Researcher: The target is elongation factor Tu from Microbacterium, possibly just one domain of it: MGLFRRAERVAQPHPAAAGPFRFEVDDVFVITFRGPVFTGRVASGSIAQGAAVVLEREGGNLSGVVKEINVRRRKRDMTTAGDEAGLMIDGIGVDDLPLRPTGDGHVIDSAALRGAVIRAV

The starting design is a 90-residue minibinder: HLKIKGVEVEMEDATVRIVLKEETDEYYEFAVYIIAENGRVFEVKIRVYENGIVTIEFIGIPEEDEDDVADFAFDVEVFLYMRLKEELAQ

Folding the sequences together gives this model.
């Protein structure tokens, strides 16, 4: 048994949980050696780790698979409408996202991702 | 005034003590003590950069514990980023 248990999914009734999955992106940051984390709110539906998703944003769509879900300060196996969450998506890395110059380097242009949505496939 | 600079946060299977150690124009650096349910304490150093990059350094973590601490530390990195951005926006 590991030092920290992974939190089990808890079925929670929520009025919008029956609809299609929609996650509205508020911000994106990068954890070194892990990749970008999309933060925002689940507007409707539910999604589980391992599900196929599409990031819809200006410049086109990017496909991936939900790798990690963070809700209420812990890694979870799913998220549902009403949650504020952080998502990591296999298949969408820093190189796939808009960049802006800063000093002598580049950073993800989170302003270009405002209004972006992550949906189930 | 940053409330996150000296707090304890209960996460479901550990308590996390967070102490702001350094603030510069480029980053905030935190000493983070993860107190596991078995009483063991793990120390990590987390920097949150103004450009949206988060880094972590494991301080004296035994090899057999690295995967478990890394998995848990992901949640701490997400928490610190989101909480710090919320506090700075006030």
């Amino acid at each position: 048994m590991g030092l920290f248990r992974r939190a089990e999914r808890v079925a929670q009734p929520h009025p919008a949980a029956a609809g299609p999955f929609r996650f509205e992106v508020d911000d994106v940051f990068v954890i070194t050696f892990r990749g970008p984390v999309f933060t925002g709110r689940v507007a409707s539906g539910s999604i589980a780790q391992g599900a196929a998703v599409v990031l819809e944003r200006e410049g086109g769509n990017l496909s991936g698979v939900v790798k990690e879900i963070n809700v209420r300060r812990r890694k979870r196996d799913m998220t549902t409408a009403g949650d504020e969450a952080g998502l990591m998506i296999d298949g969408i890395g820093v190189d796939d996202l808009p960049l802006r110059p800063t000093g002598d380097g580049h950073v993800i242009d989170s302003a270009a991702l405002r209004g972006a949505v992550i949906r189930a496939v | 005034h940053l409330k996150i600079k000296g707090v304890e946060v209960e996460m479901e299977d550990a308590t996390v003590r967070i102490v702001l150690k350094e603030e510069t124009d480029e980053y905030y650096e935190f000493a983070v003590y993860i107190i596991a349910e078995n009483g063991r304490v793990f120390e990590v150093k987390i920097r949150v950069y103004e450009n949206g990059i988060v880094t972590i350094e494991f301080i004296g973590i035994p090899e057999e514990d690295e995967d478990d601490v890394a998995d848990f530390a992901f949640d701490v990195e997400v928490f610190l980023y989101m909480r710090l951005k919320e506090e700075l926006a006030q």

How does it sit?

Modeller: The structures and binding effects here are all computed predictions, not measurements. The binder's fifth strand pairs with the target's backbone at Val30 and Thr32. Its helix lies across a target sheet that includes Phe29 and Ile31. Binder Ala14, Ile34, Ala36, Phe42 and Phe72 gather around the target's Phe4, while binder Glu12, Asp13 and Asp75 form salt bridges with Arg74 and Arg76 in a basic target loop.

Researcher: Does binding rise after Glu12Arg+Asp13Asn+Ile53Thr?

Modeller: No, predicted binding falls sharply. The binder's loop residues Glu12 and Asp13 lose their salt bridges to target Arg76 and Arg74, and the new Arg12 sits near the like-charged target Lys75. Position 53, on the fifth strand, only grazes the target either way. The lost charge pairing is the likely cause, though no mutation is isolated.

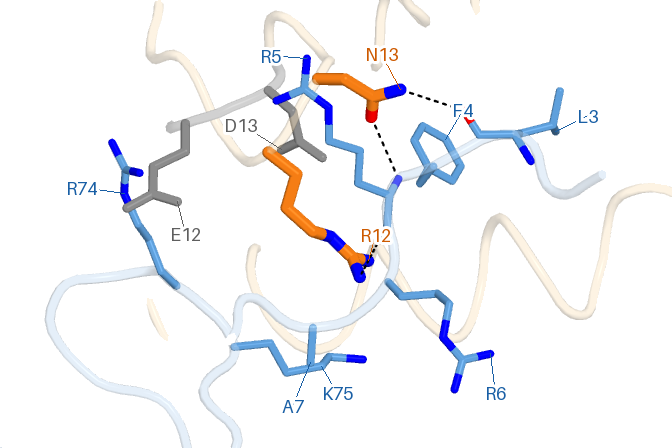
Glu12Arg and Asp13Asn near target Arg5, Arg74 and Lys75, with old side chains gray, new ones orange and target residues blue. These views use one predicted model apiece and draw its polar contacts as dashes; only those that persist from model to model count as bonds in the text.

Researcher: Tell me if Glu12Tyr+Ala70Asp+Val78Phe compromises binding.

Modeller: Yes, severely, as modelled. Tyr12 cannot make the salt bridge to target Arg76. On the helix, Asp70 adds charge at the edge of target Arg34, and Phe78 adds bulk where valine rests on target Phe29 and Asn70. No reliable complex emerges, so the blame cannot be divided.

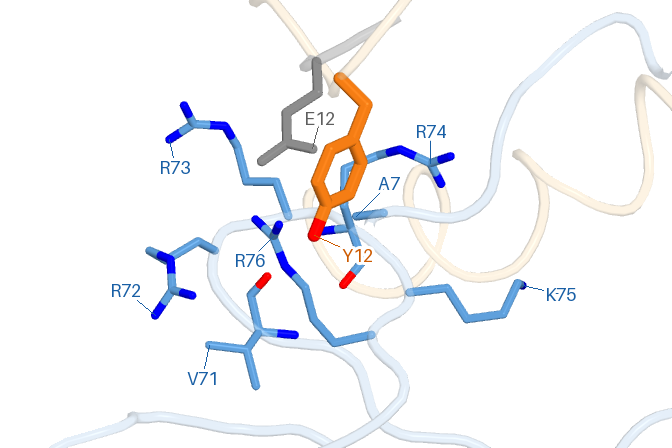
Glu12Tyr near target Arg74 and Arg76, with the variant laid onto the parent's pose.

Researcher: Quick check on Asp13Lys+Asp71Leu+Asp75Glu: gain, loss or wash?

Modeller: A large predicted loss, with no dependable placement of the binder. In the parent, Asp13 and the helix residue Asp75 both pair with target Arg74, and Asp71 has a backbone hydrogen bond to target Lys75. Reversing one charge, removing another and lengthening the third acid plausibly spoils the match to that basic loop.

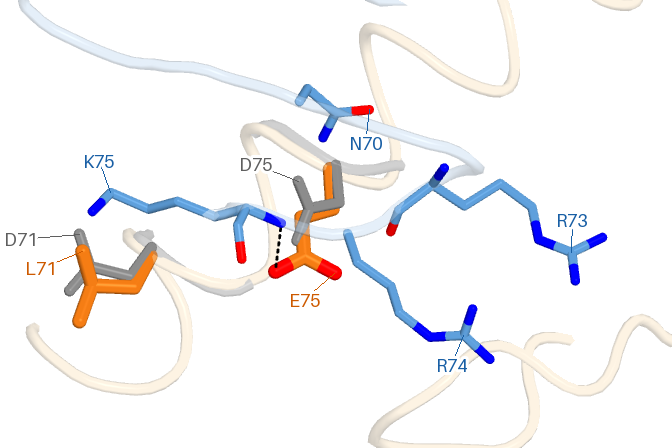
Asp75Glu and Asp71Leu beside target Asn70, Arg73, Arg74 and Lys75.

Researcher: Does Ala36Tyr+Asn51His+Val54Glu improve affinity?

Modeller: No, predicted affinity drops, and the binder shifts. Tyr36, on the third strand, loses alanine's contact with target Phe4. Loop residue 51 trades target Val107 for hydrogen bonds to Val30 and Ser110. Glu54 gives up valine's packing on target Phe29 and Ile31 and its strand-pairing bonds. A charge probably suits that greasy patch poorly, but the three effects are entangled.

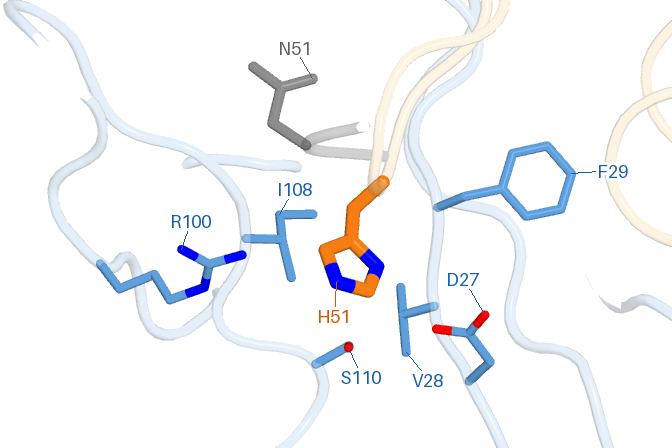
Asn51His near target Ile108 and Ser110, with the parent laid onto the variant's pose.

Researcher: Would ordering Tyr81Leu give me a better binder?

Modeller: No, a far worse one is predicted, and its position on the target becomes uncertain. Tyr81, late in the helix, hydrogen-bonds to target Asp27 and lies against Phe29. Leucine has neither the hydroxyl nor the ring, and either could be what matters.

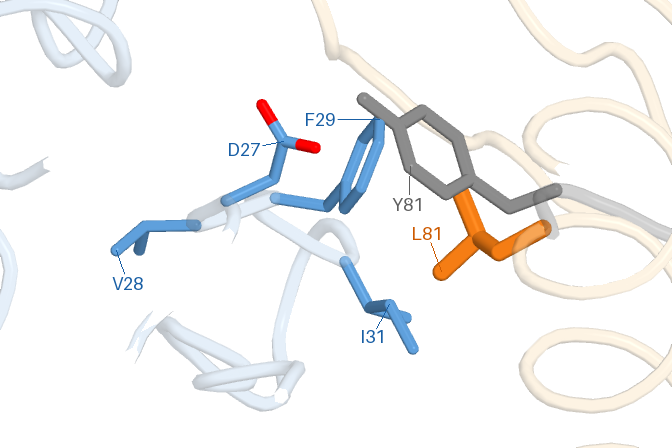
Tyr81Leu beside target Asp27 and Phe29.

Researcher: Tag Phe72Ile as better, worse or a tie.

Modeller: Worse, by prediction. This helix phenylalanine touches both Phe4 and Arg74 of the target, whereas isoleucine reaches only Phe4. The salt bridges from binder Glu12 and Asp13 also disappear, suggesting that the ring helps position the basic loop.

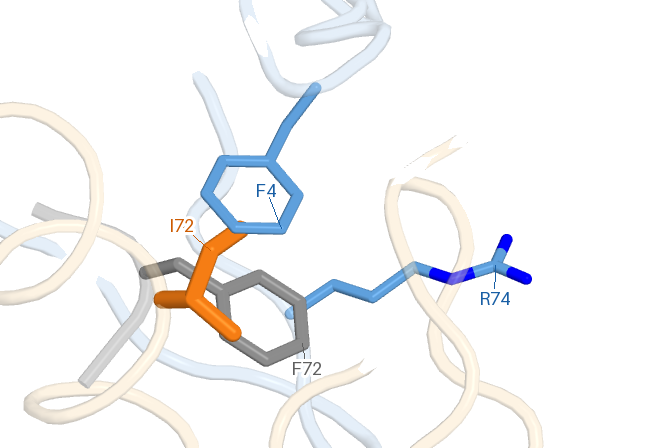
Phe72Ile with target Phe4 and Arg74.

Researcher: Determine whether binding rises after Asp75Lys.

Modeller: No, it is predicted to fall steeply. Asp75 hydrogen-bonds to target Asn70 and the backbone of Lys75, and pairs with Arg74. Lysine keeps only some packing on Arg74, and the bridges from binder Glu12 and Asp13 go too. A positive charge is presumably repelled by this loop.

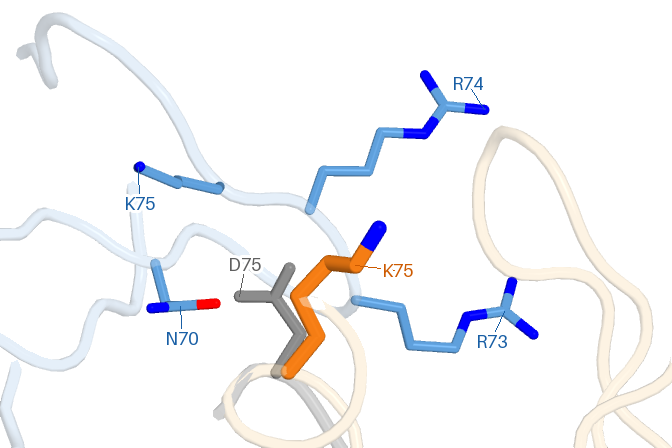
Asp75Lys among target Asn70, Arg73, Arg74 and Lys75.

Researcher: Does Phe74Val compromise binding?

Modeller: It doesn't; predicted binding strengthens, and this variant becomes the parent. The binder's Phe74, on the helix, touches target Ile31, Arg34, Glu68 and Met88, while valine touches only Arg34. Binder Ile53 also gains contact with target Val107, and Val54 loses Ile31. The contacts don't explain the gain, though a smaller side chain may let the helix settle more comfortably.

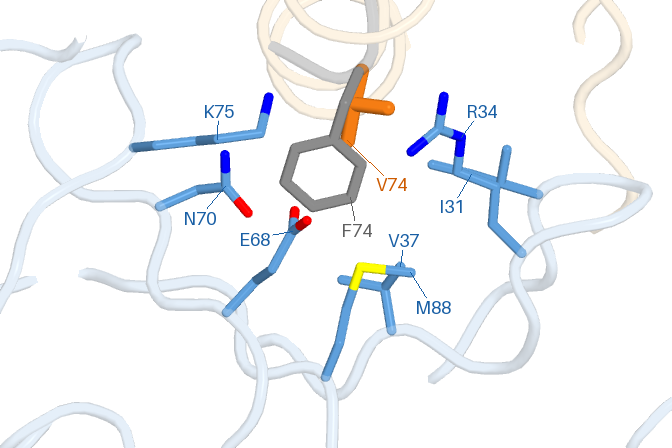
Phe74Val near target Ile31, Arg34, Glu68 and Met88.

Researcher: Ala36Val+Ile53Ala+Asp75Asn: gain, loss or wash?

Modeller: A large loss in the prediction. Val36 still touches target Phe4, but Ala53 loses Val107. Asn75 keeps aspartate's hydrogen bonds while losing the salt bridges this parent makes to target Arg74 and Lys75. That points to the charge itself, although the other mutations may contribute.

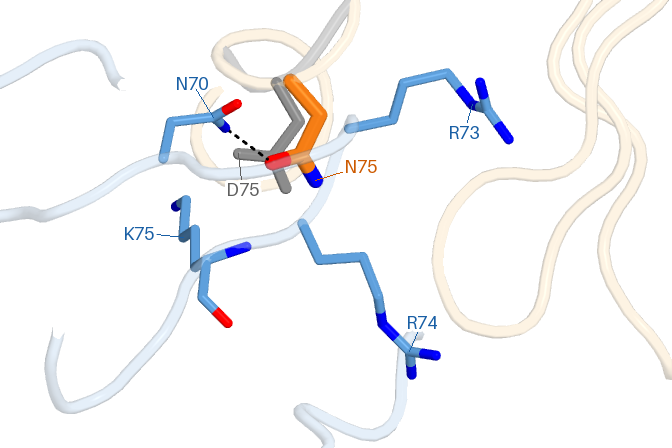
Asp75Asn beside target Asn70, Arg73, Arg74 and Lys75.

Researcher: Does Asp68Glu improve affinity?

Modeller: No, predicted affinity is steady, so the parent stays. Either acid at this helix position rests against target Gly2 and Leu3 and hydrogen-bonds to the Leu3 backbone. There seems to be room for the extra methylene.

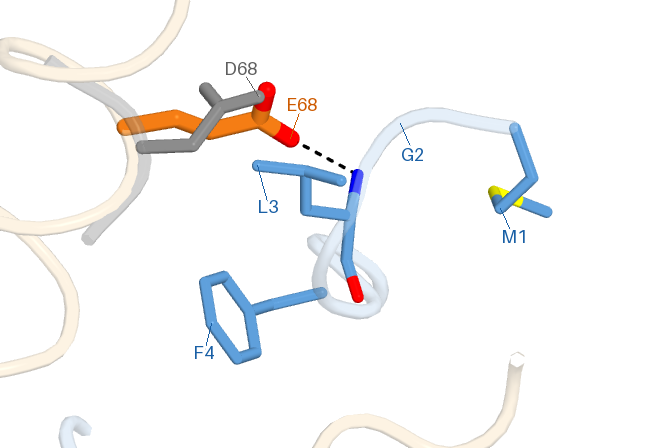
Asp68Glu beside target Gly2 and Leu3.

Researcher: Would ordering Asp65Gln give me a better binder?

Modeller: No, a worse one is expected. Both residues touch target Leu3 from early in the helix, so the contacts offer no explanation. The lost negative charge may matter against such an arginine-rich target.

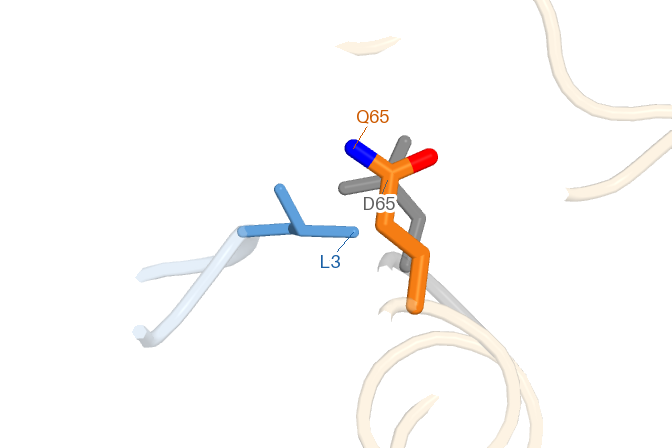
Asp65Gln next to target Leu3.

Researcher: Tag Ala36Asn: better, worse or tie?

Modeller: A predicted tie, so it is not carried forward. Asparagine keeps alanine's contact with target Phe4 and adds a hydrogen bond to the Leu3 backbone, while binder Glu37 gains a salt bridge to target Arg5. These polar contacts may only repay the cost of shedding water.

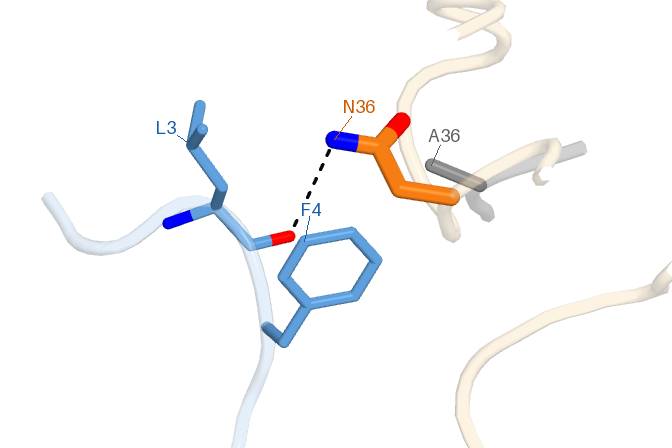
Ala36Asn beside target Leu3 and Phe4.

Researcher: Does binding rise after Asp65Trp+Phe72Gly+Glu77Tyr?

Modeller: No, predicted binding falls heavily, with no trustworthy pose. These helix positions contact target Leu3, the Phe4 and Arg74 pair, and Ile31, respectively. Glycine removes the Phe72 ring and tends to loosen helices, making it a suspect, but two acids also give way to bulky aromatics.

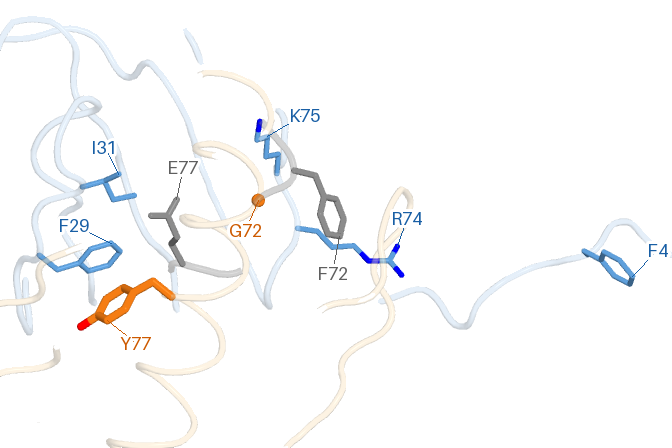
Glu77Tyr and Phe72Gly near target Phe4, Ile31 and Arg74.

Researcher: Tell me if Met11Ile compromises binding.

Modeller: No, predicted binding is intact but no stronger, so methionine stays. On the first strand, Met11 lies against target Arg73 and Arg74, and isoleucine keeps only Arg73. Binder Glu12 gains hydrogen bonds to that loop's backbone while Asp75 loses one, which may even out.

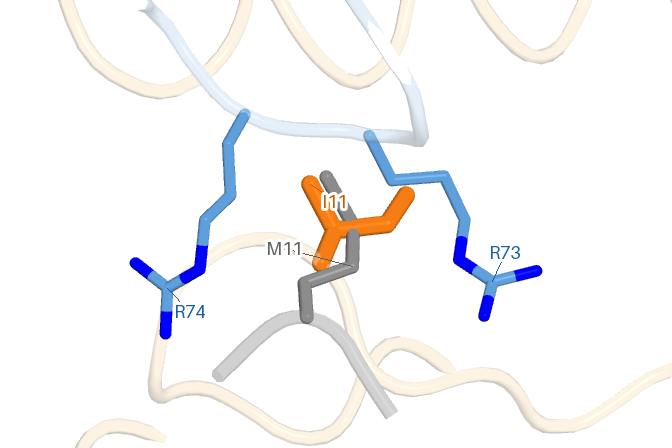
Met11Ile against target Arg73 and Arg74.

Researcher: Quick check on Met11Asp: gain, loss or wash?

Modeller: A predicted loss. Aspartate forms a salt bridge with target Arg74 but leaves Arg73, which methionine and isoleucine both touch. Nonpolar packing along that arginine may be worth more here than another charge pair.

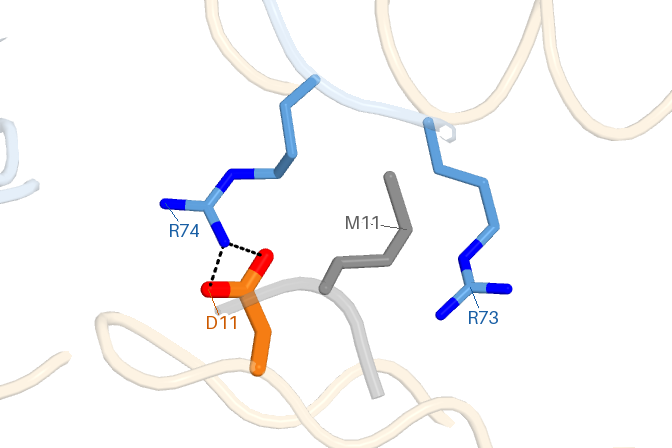
Met11Asp beside target Arg73 and Arg74.

Researcher: Does Met82His improve affinity?

Modeller: No, predicted affinity drops a long way. Met82, late in the helix, contacts target Thr39 and Glu84, whereas histidine keeps only Thr39. A rigid polar ring may fit less well than a flexible chain, though so small a change in contacts hardly explains so large a drop.

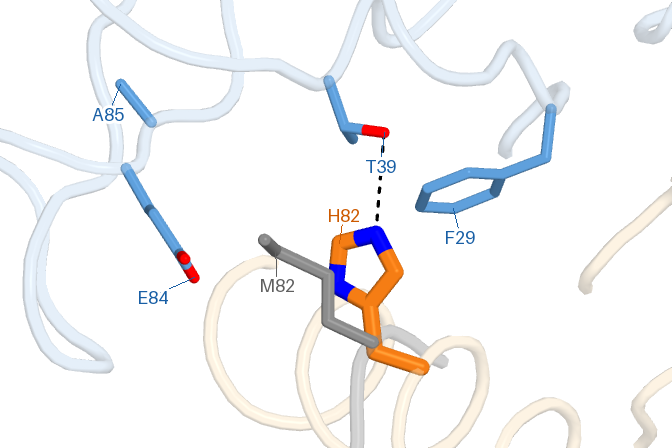
Met82His near target Thr39 and Glu84.

Researcher: Would ordering Met11Trp+Asp71Phe+Phe72Gln give me a better binder?

Modeller: No, it is predicted to be worse. Trp11 touches target Arg73 and hydrogen-bonds to its backbone, but loses Arg74. Phe71 keeps its backbone bond to target Lys75 and now packs against that residue. Gln72 retains target Phe4 but loses Arg74, as isoleucine does. Less packing around Arg74 is a plausible cause, though nothing here isolates it.

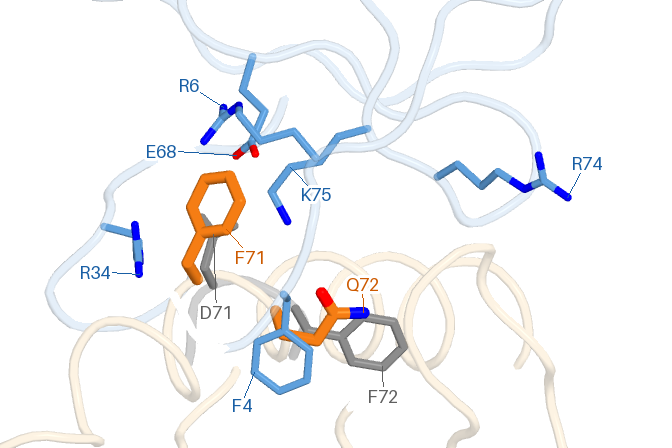
Asp71Phe and Phe72Gln near target Phe4, Arg74 and Lys75.

Researcher: Tag Glu10Pro+Asp68Glu+Leu80Ile as better, worse or a tie.

Modeller: Better in the prediction, so it becomes the parent. Pro10, on the first strand, keeps the backbone hydrogen bond to target Arg73. Binder Glu68 keeps its contacts with target Gly2 and Leu3, and helix position 80 makes no stable target contact with either residue. Binder Ile53 trades target Val107 for Val30, which hardly explains the gain. Asp68Glu alone is a tie, so the other two mutations or the combination may be responsible, perhaps by steadying the binder's own fold.

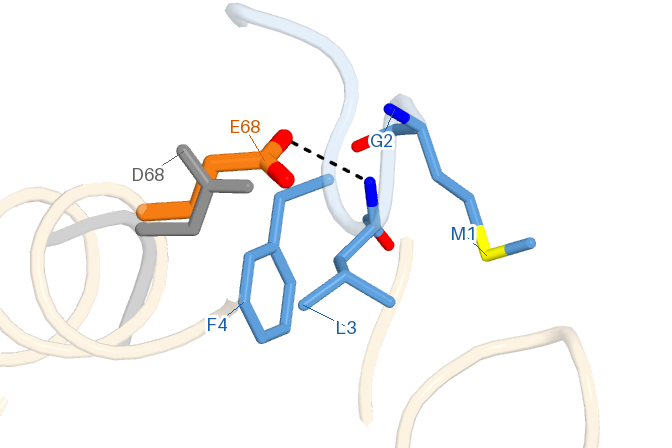
Asp68Glu near target Gly2, Leu3 and Phe4.

Researcher: Which design is best overall?

Modeller: That one, which carries Glu10Pro+Asp68Glu+Phe74Val+Leu80Ile. It has a confidently modelled interface and is predicted to bind far better than the start. Its sequence is: HLKIKGVEVPMEDATVRIVLKEETDEYYEFAVYIIAENGRVFEVKIRVYENGIVTIEFIGIPEEDEDEVADFAVDVEVFIYMRLKEELAQ

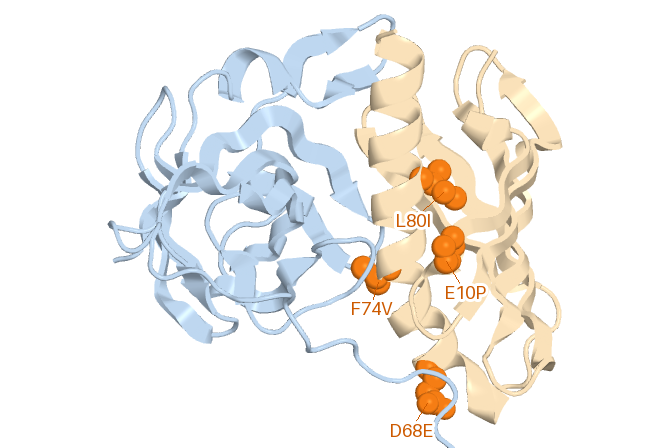
The final complex, with the target pale blue, the binder pale orange and the side chains that differ from the start as orange spheres.

Researcher: What does this target want from a binder?

Modeller: The predictions favor acids facing the target's basic loop: Asp75 most clearly, and probably Glu12 and Asp13, which only change alongside other mutations. They also favor Phe72 spanning target Phe4 and Arg74, Tyr81 against Asp27 and Phe29, and Met82 against Thr39 and Glu84. Every design carried forward keeps the backbone pairing through binder Gly52 and Val54.

Binder position 74 does better with valine than phenylalanine, position 11 suits a nonpolar methionine or isoleucine, and position 65 prefers aspartate to glutamine. Position 68 accepts either acid and position 36 either alanine or asparagine, while Pro10 and Ile80 are supported only as part of a set.

The predictions argue against positive charge facing the basic loop, against trading the rings at 72 and 81 for aliphatic side chains, and against assuming that an extra contact or salt bridge means tighter binding.